# Designing a minibinder against Mangrovibacterium ribonuclease P protein component

Target sequence: MGEFCLSKSDRLHSKKLIGELFEQGESFFVFPLKVVFLKASFDDGKAVKAAFSVSKRNFKRAVKRNYLKRLMREAYRLNRPALSSFLDERGEQLSVMFIYAAKELRDYQTVEKGMLKALDKLKLMLGDPE

Starting binder sequence: EEEDEEYIRQIERNHRLMRETIKKVRRLAASSSFNWDEDIVYSIIAAGFRFFFGDLDDDGDDDEEAKALLRFVLSQ

The two are predicted to dock like this:
Amino acid sequence: MGEFCLSKSDRLHSKKLIGELFEQGESFFVFPLKVVFLKASFDDGKAVKAAFSVSKRNFKRAVKRNYLKRLMREAYRLNRPALSSFLDERGEQLSVMFIYAAKELRDYQTVEKGMLKALDKLKLMLGDPE
Amino acid sequence: EEEDEEYIRQIERNHRLMRETIKKVRRLAASSSFNWDEDIVYSIIAAGFRFFFGDLDDDGDDDEEAKALLRFVLSQ
Repeated sequence: MGEFCLSKSDRLHSKKLIGELFEQGESFFVFPLKVVFLKASFDDGKAVKAAFSVSKRNFKRAVKRNYLKRLMREAYRLNRPALSSFLDERGEQLSVMFIYAAKELRDYQTVEKGMLKALDKLKLMLGDPE
Repeated sequence: EEEDEEYIRQIERNHRLMRETIKKVRRLAASSSFNWDEDIVYSIIAAGFRFFFGDLDDDGDDDEEAKALLRFVLSQ
């Protein structure tokens, strides 16, 4: 199941890329996620690098933040191959951040449902113009 | 869906403030009064991200120098 692995190289770590993402990126909301994304260039051939964020201000306990991050990572991991294939076919690379945007904890089914819709919307927004 | 609209507006405001912060950092870095190279600029931006959006998965350590510079930037 290599296509479902989420290795360190699939994660967005670069301070430069994160800065550019928030400076220039587009965003949208699909409950319970806010998504920020920007086309990018990576030297390692990856189609997508993803990061996951949960607000310390709303979730002060690290156990809750780590729980939510794990849910988002798992939902992304299991469902990312379609987005990766879409970008590979187009010769494009993407930086993306998923920000948990619900006030309360949600279960995996809720997070995965949102992730599926978010990944579909990414393809639509990245697709051919008009 | 529930009472999440206010929280979503807070996240949207933080995104706008983050962009404004990046603009301030770049303007200050362009001035002759500061010796901020690209690494320092992105360290301040990373501190801004942590301030507005929280830590990324693997990076829990604070950069106290970058945080101090961020506070200076926000005071401008």

All structures and binding effects here are computed predictions that only experiments could confirm.

## p.Ile8Val and p.Tyr42Asn

In the starting binder, Ile8 rested on target Phe29, and Tyr42 on target Lys15 and Lys16. Changing both left predicted binding about the same, so the start remained the running best. The smaller side chains reached the same partners, suggesting that the extra bulk added little.

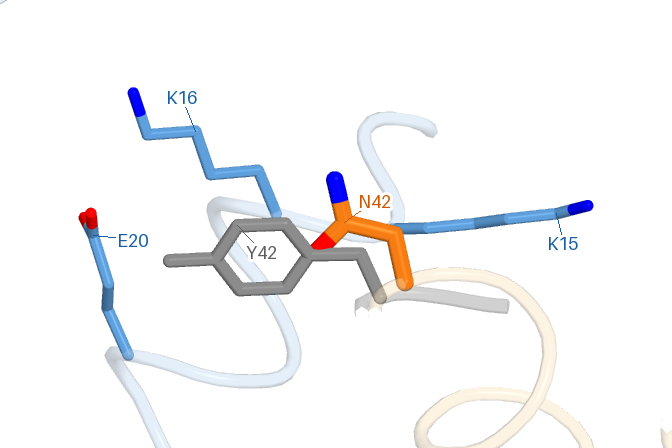
p.Tyr42Asn near target Lys15, Lys16 and Glu20, with the old side chain gray, the new orange and target residues blue. These views use one predicted model apiece and draw its polar contacts as dashes; some don't hold up in repeat predictions, and the text doesn't count them.

## p.Glu1Ile and p.Ile11His

Binder Glu1 had no stable contact, while Ile11 lay against target Lys34, Ile99 and Ala101. This design was predicted to bind more weakly. Ile1 found no partner and His11 lost target Ile99. A polar ring may suit this largely hydrophobic spot poorly, though neither change was tested alone.

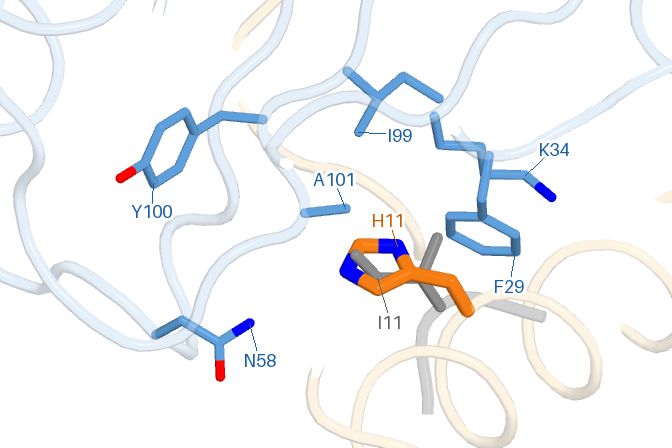
p.Ile11His among target Phe29, Lys34, Ile99 and Ala101.

## p.Ser43Asn

Binder Ser43 hydrogen-bonded to target Lys15. Asparagine made no appreciable difference to the score and was not kept. It formed the same bond, apparently an even trade between small polar residues.

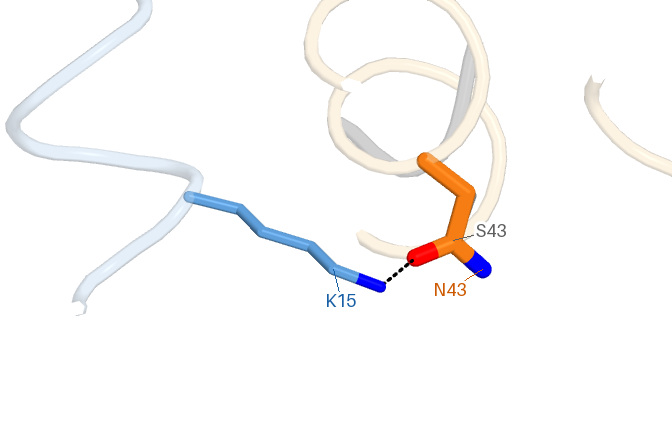
p.Ser43Asn beside target Lys15.

## p.Glu3Phe and p.Tyr7Leu

Binder Glu3 only grazed target Lys103, and Tyr7 covered target Asn58 and Ala101 through Lys103. Together the changes were predicted to boost binding, and this became the running best. Phe3 settled against target Phe29, Val30, Phe31, Pro32 and Ala101, while Leu7 kept the tyrosine's partners except Asn58. Covering that hydrophobic patch probably helped, although the pair shared the credit.

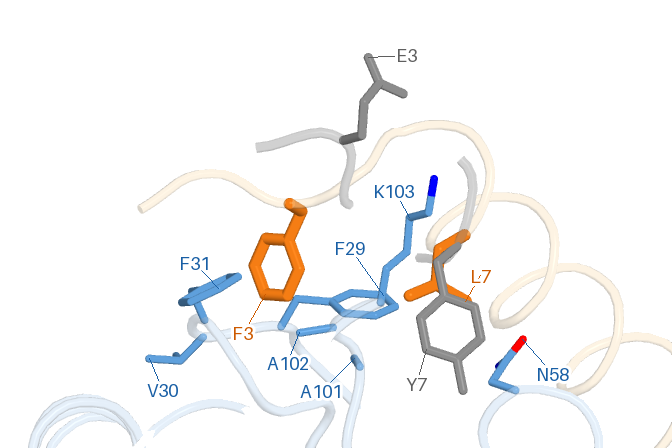
p.Glu3Phe and p.Tyr7Leu with target Phe29, Phe31, Asn58, Ala101 and Lys103.

## p.Phe3Tyr and p.Ile22Val

Binder Phe3 occupied that patch, and Ile22, in the first helix, touched target Phe22 and Glu23. The design was inferior by the score. Tyr3 retained only target Phe31, and Val22 exchanged target Phe22 for Gly19. Either a hydroxyl on a nonpolar surface or the valine's shorter reach could have been responsible.

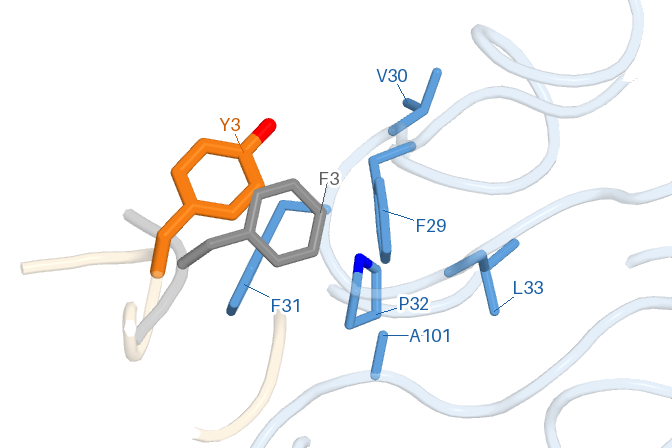
p.Phe3Tyr at target Phe29 through Leu33 and Ala101.

## p.Leu7Arg

Binder Leu7 lay along target Ala101, Ala102 and Lys103. With arginine, predicted binding held level, and leucine stayed. Arg7 left the alanines but packed against target Asn58 and Lys103, its long chain perhaps making up the difference.

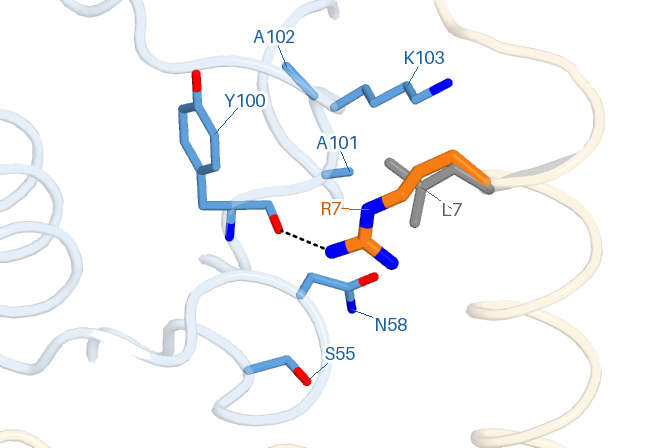
p.Leu7Arg near target Asn58, Ala101, Ala102 and Lys103.

## p.Phe3Glu and p.Tyr42Asn

Binder Phe3 covered the patch around target Phe31, while Tyr42 leaned on target Lys15 and Lys16. These changes were predicted to diminish binding. Glu3 merely brushed target Lys103, and Asn42 kept only Lys16. Since Asn42 had been tolerated earlier, uncovering the patch was the likelier cause.

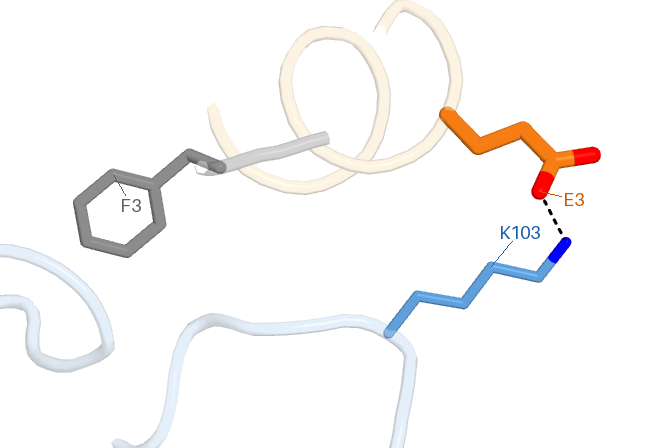
p.Phe3Glu near target Lys103, with the old binder overlaid on the new pose.

## p.Ser43Asn and p.Leu56Ala

Binder Ser43 bonded to target Lys15. Leu56, in a loop, touched target Met97 and made a backbone hydrogen bond to target Lys69. This design was predicted to bind more tightly and became the running best. Both hydrogen bonds survived. Ala56 gave up Met97, while binder Phe49 gained target Ile18 and binder Glu12 paired with target Lys34. Asn43 alone had been neutral in the starting binder, so the smaller residue at 56 may have let the interface settle.

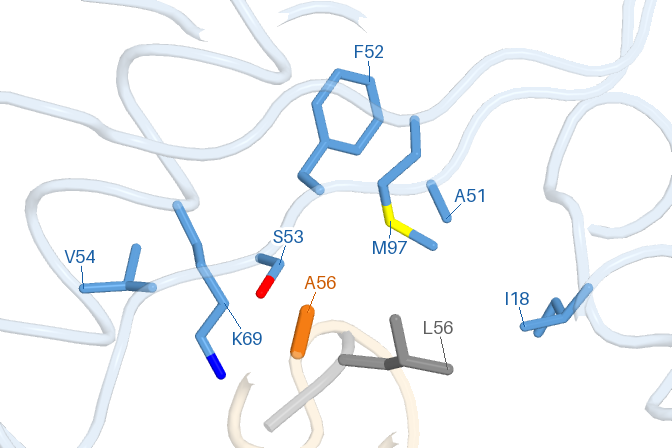
p.Leu56Ala near target Ile18, Ser53, Lys69 and Met97.

## p.His15Trp

Binder His15 sat against target Phe22 and Val36 and hydrogen-bonded to target Lys34. Tryptophan proved inferior by the score. It touched the same residues but lacked the bond, suggesting that a compact ring able to accept a hydrogen bond fitted better.

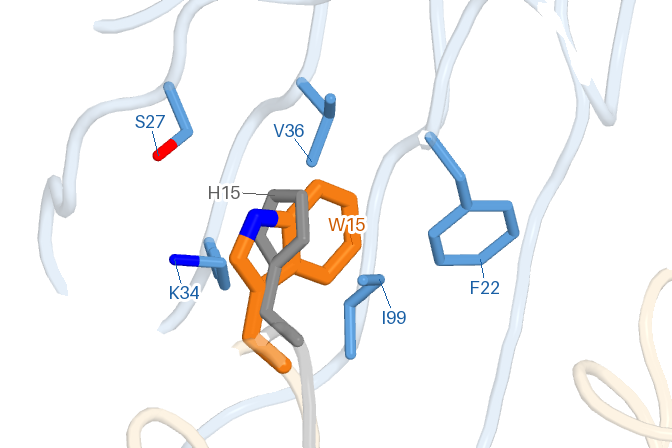
p.His15Trp among target Phe22, Lys34, Val36 and Ile99.

## p.Asp4Ala and p.Ile22Met

Binder Asp4 formed a salt bridge with target Lys103, and Ile22 contacted target Gly19, Phe22 and Glu23. The pair was predicted to diminish binding sharply. Ala4 could not form the bridge, and both Met22 and binder Met18 lost target Phe22. The bridge had vanished harmlessly with p.Leu7Arg, so poorer packing may have mattered more, but the changes were not separated.

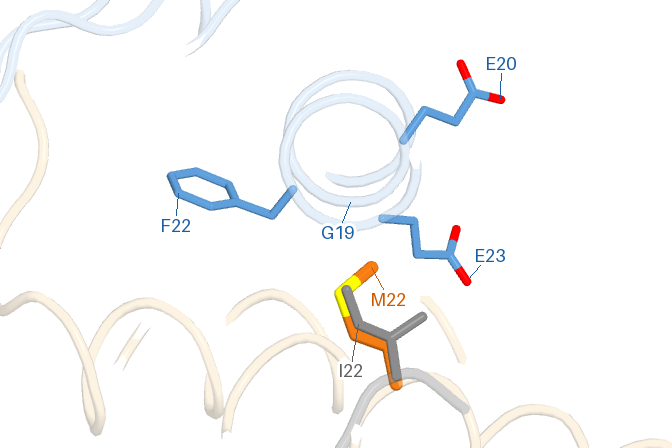
p.Ile22Met beside target Gly19, Phe22 and Glu23.

## p.Arg19Gln and p.Asn43Asp

Binder Arg19 hydrogen-bonded to the target backbone at Phe22, Glu23 and Gly25, and Asn43 to target Lys15. The score hardly moved, and neither change was kept. Gln19 held only the Phe22 bond, while Asp43 made a salt bridge with Lys15. The effects may have cancelled, or both may have been small.

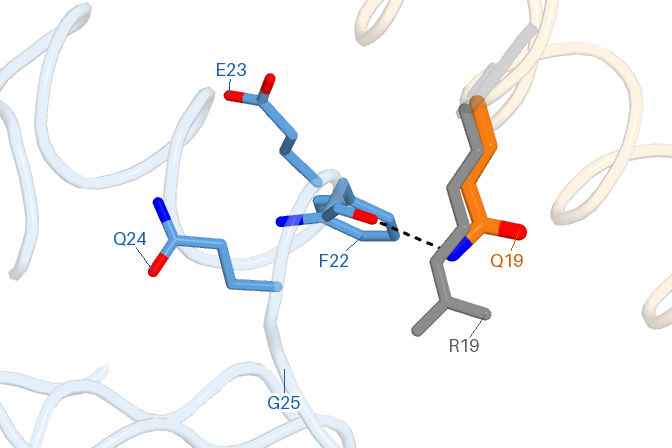
p.Arg19Gln beside target Phe22 through Gly25.

## p.Arg26His and p.Asp57Gln

Binder Arg26 and Asp57 formed salt bridges with target Glu23 and Arg11, respectively, and Asp57 also bonded to the backbone of target Phe52. The design was predicted to bind about as well as the running best, which stood. His26 only skimmed target Glu23, and Gln57 target Lys69. The lost bridges apparently contributed little, perhaps because water competes for such charges.

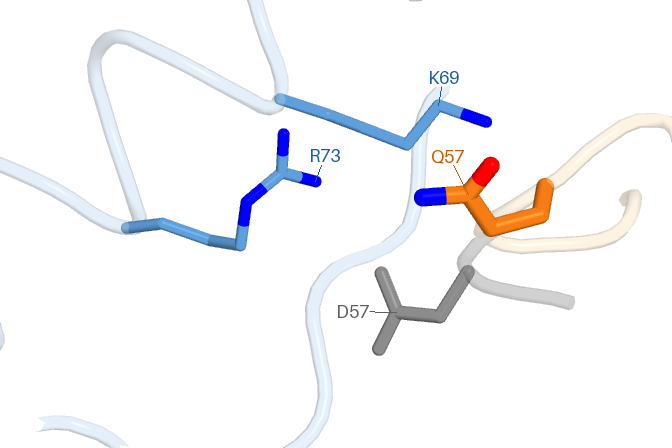
p.Asp57Gln near target Lys69 and Arg73, with the old binder overlaid on the new pose.

## p.Glu1Gln

By now, binder Glu1 touched target Phe31 and paired with target Arg106. Removing its charge had no clear effect on predicted binding, and glutamate stayed. Gln1 lost the bridge and scarcely reached Phe31, suggesting that the chain's tip was a weak anchor.

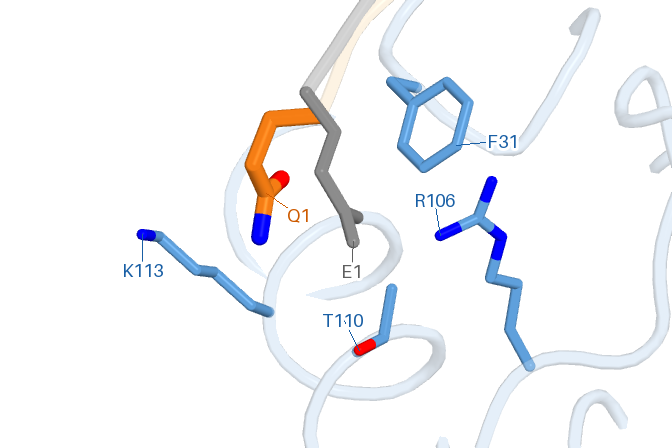
p.Glu1Gln near target Phe31 and Arg106.

## p.Leu7Thr and p.His15Asp

Binder Leu7 spanned target Ala101 through Lys103, while His15 engaged target Phe22, Lys34 and Val36. Weaker binding was predicted for this design. Thr7 kept only Lys103, and Asp15 made a salt bridge with Lys34 but left Phe22 and Val36. Lost nonpolar contact at either site could have outweighed the new charge pair.

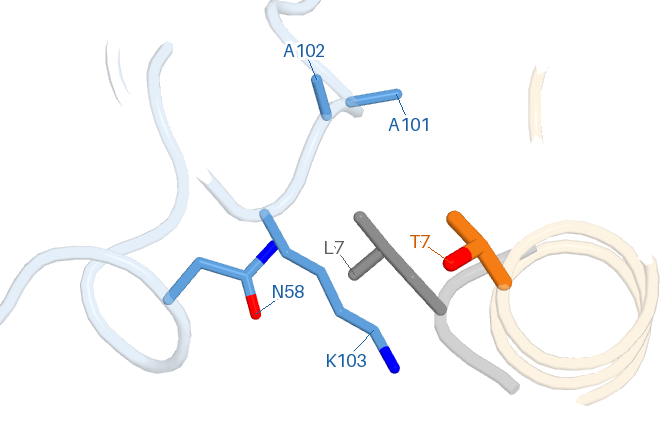
p.Leu7Thr near target Asn58, Ala101, Ala102 and Lys103.

## p.Leu7Asp

Binder Leu7, lying on target Ala101 through Lys103, was next changed alone. Aspartate was predicted to diminish binding. It formed a salt bridge with Lys103 but left both alanines, and binder Arg13 came close to the like-charged target Arg57. Given that arginine was tolerated, this position seemed to need a side chain long enough to pack.

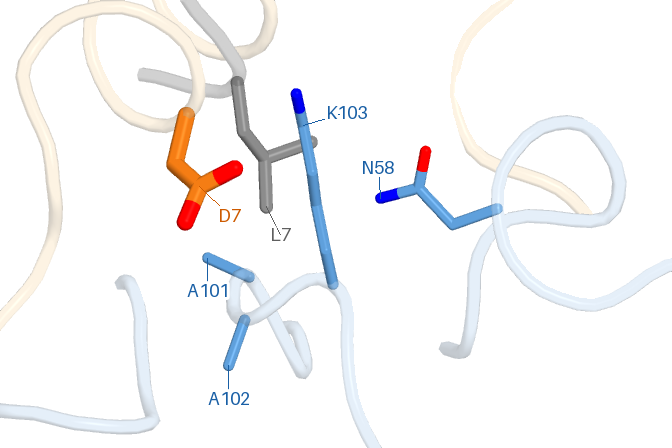
p.Leu7Asp near target Asn58, Ala101, Ala102 and Lys103.

## p.Tyr42Asn

Binder Tyr42, in the second helix, still rested on target Lys15 and Lys16. On its own, asparagine was superior by the score and gave a new running best. Asn42 touched only Lys16, which gained a salt bridge with binder Glu38, while binder Glu12 lost its bridge to target Lys34. Removing the ring may have let Glu38 approach. In earlier designs, the accompanying changes or different backgrounds could have hidden a benefit.

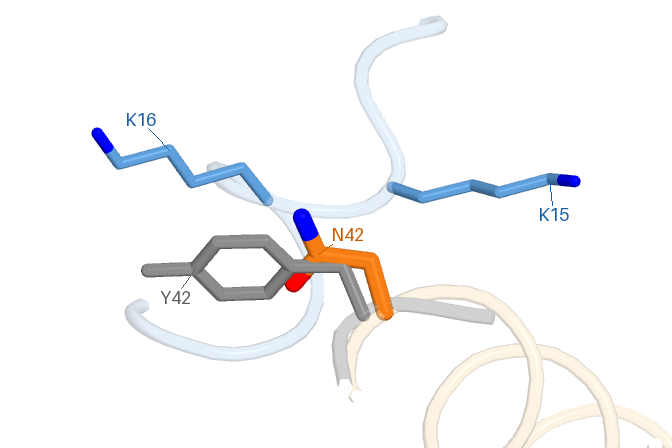
p.Tyr42Asn beside target Lys15 and Lys16.

## p.Arg19Lys

Binder Arg19 lay against target Glu23 and bonded to the backbone of target Phe22 and Glu23. Lysine left predicted binding essentially unchanged and was not adopted. It kept the packing without the hydrogen bonds, so those bonds were probably dispensable.

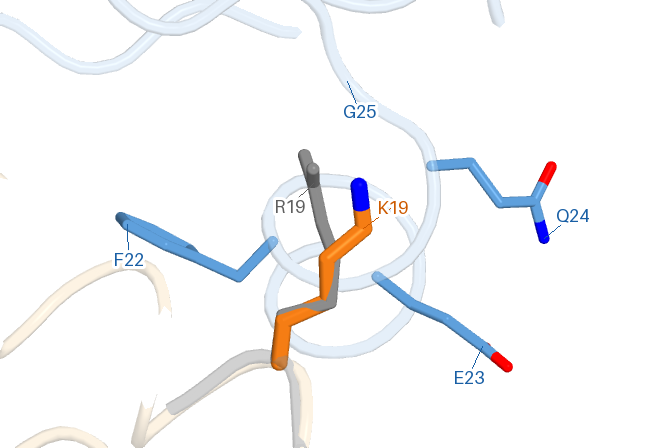
p.Arg19Lys beside target Phe22 through Gly25.

## The resulting binder

The best design carried p.Glu3Phe, p.Tyr7Leu, p.Tyr42Asn, p.Ser43Asn and p.Leu56Ala. It was predicted to bind far more tightly than the start, with a confidently modelled interface.

Final binder sequence: EEFDEELIRQIERNHRLMRETIKKVRRLAASSSFNWDEDIVNNIIAAGFRFFFGDADDDGDDDEEAKALLRFVLSQ

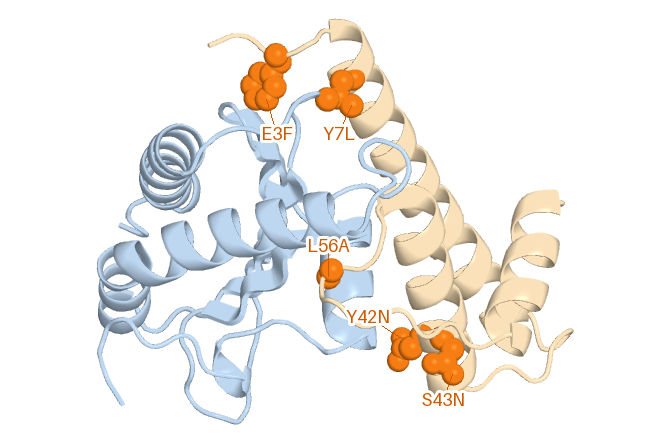
The final complex, with the target pale blue, the binder pale orange and the changed side chains as orange spheres.

## What this target wants

The predictions favored covering the target's hydrophobic surfaces. On the binder, that meant phenylalanine at 3 for the target's Phe29–Pro32 patch, leucine or the long arginine at 7 near target Lys103, and isoleucine at 11 against target Ala101. Around target Phe22, they favored binder His15, which also bonded to target Lys34, and binder Ile22. Binder Phe49 and Phe53 packed there too but were never varied, and support for Ile11 and Ile22 came only from paired changes.

Small polar residues at binder 42 and 43 suited target Lys15 and Lys16, and alanine was favored at 56 alongside Asn43. Binder Asp4 was best retained, though its own contribution remained uncertain, whereas the charges at 1, 19, 26 and 57 looked replaceable.

The predictions argued against tryptophan at binder 15, aspartate at 7 and, less directly, glutamate or tyrosine at 3. Although this target is rich in lysine and arginine, designs that gave up nonpolar packing at binder 7 or 15 for a salt bridge were predicted to bind more weakly.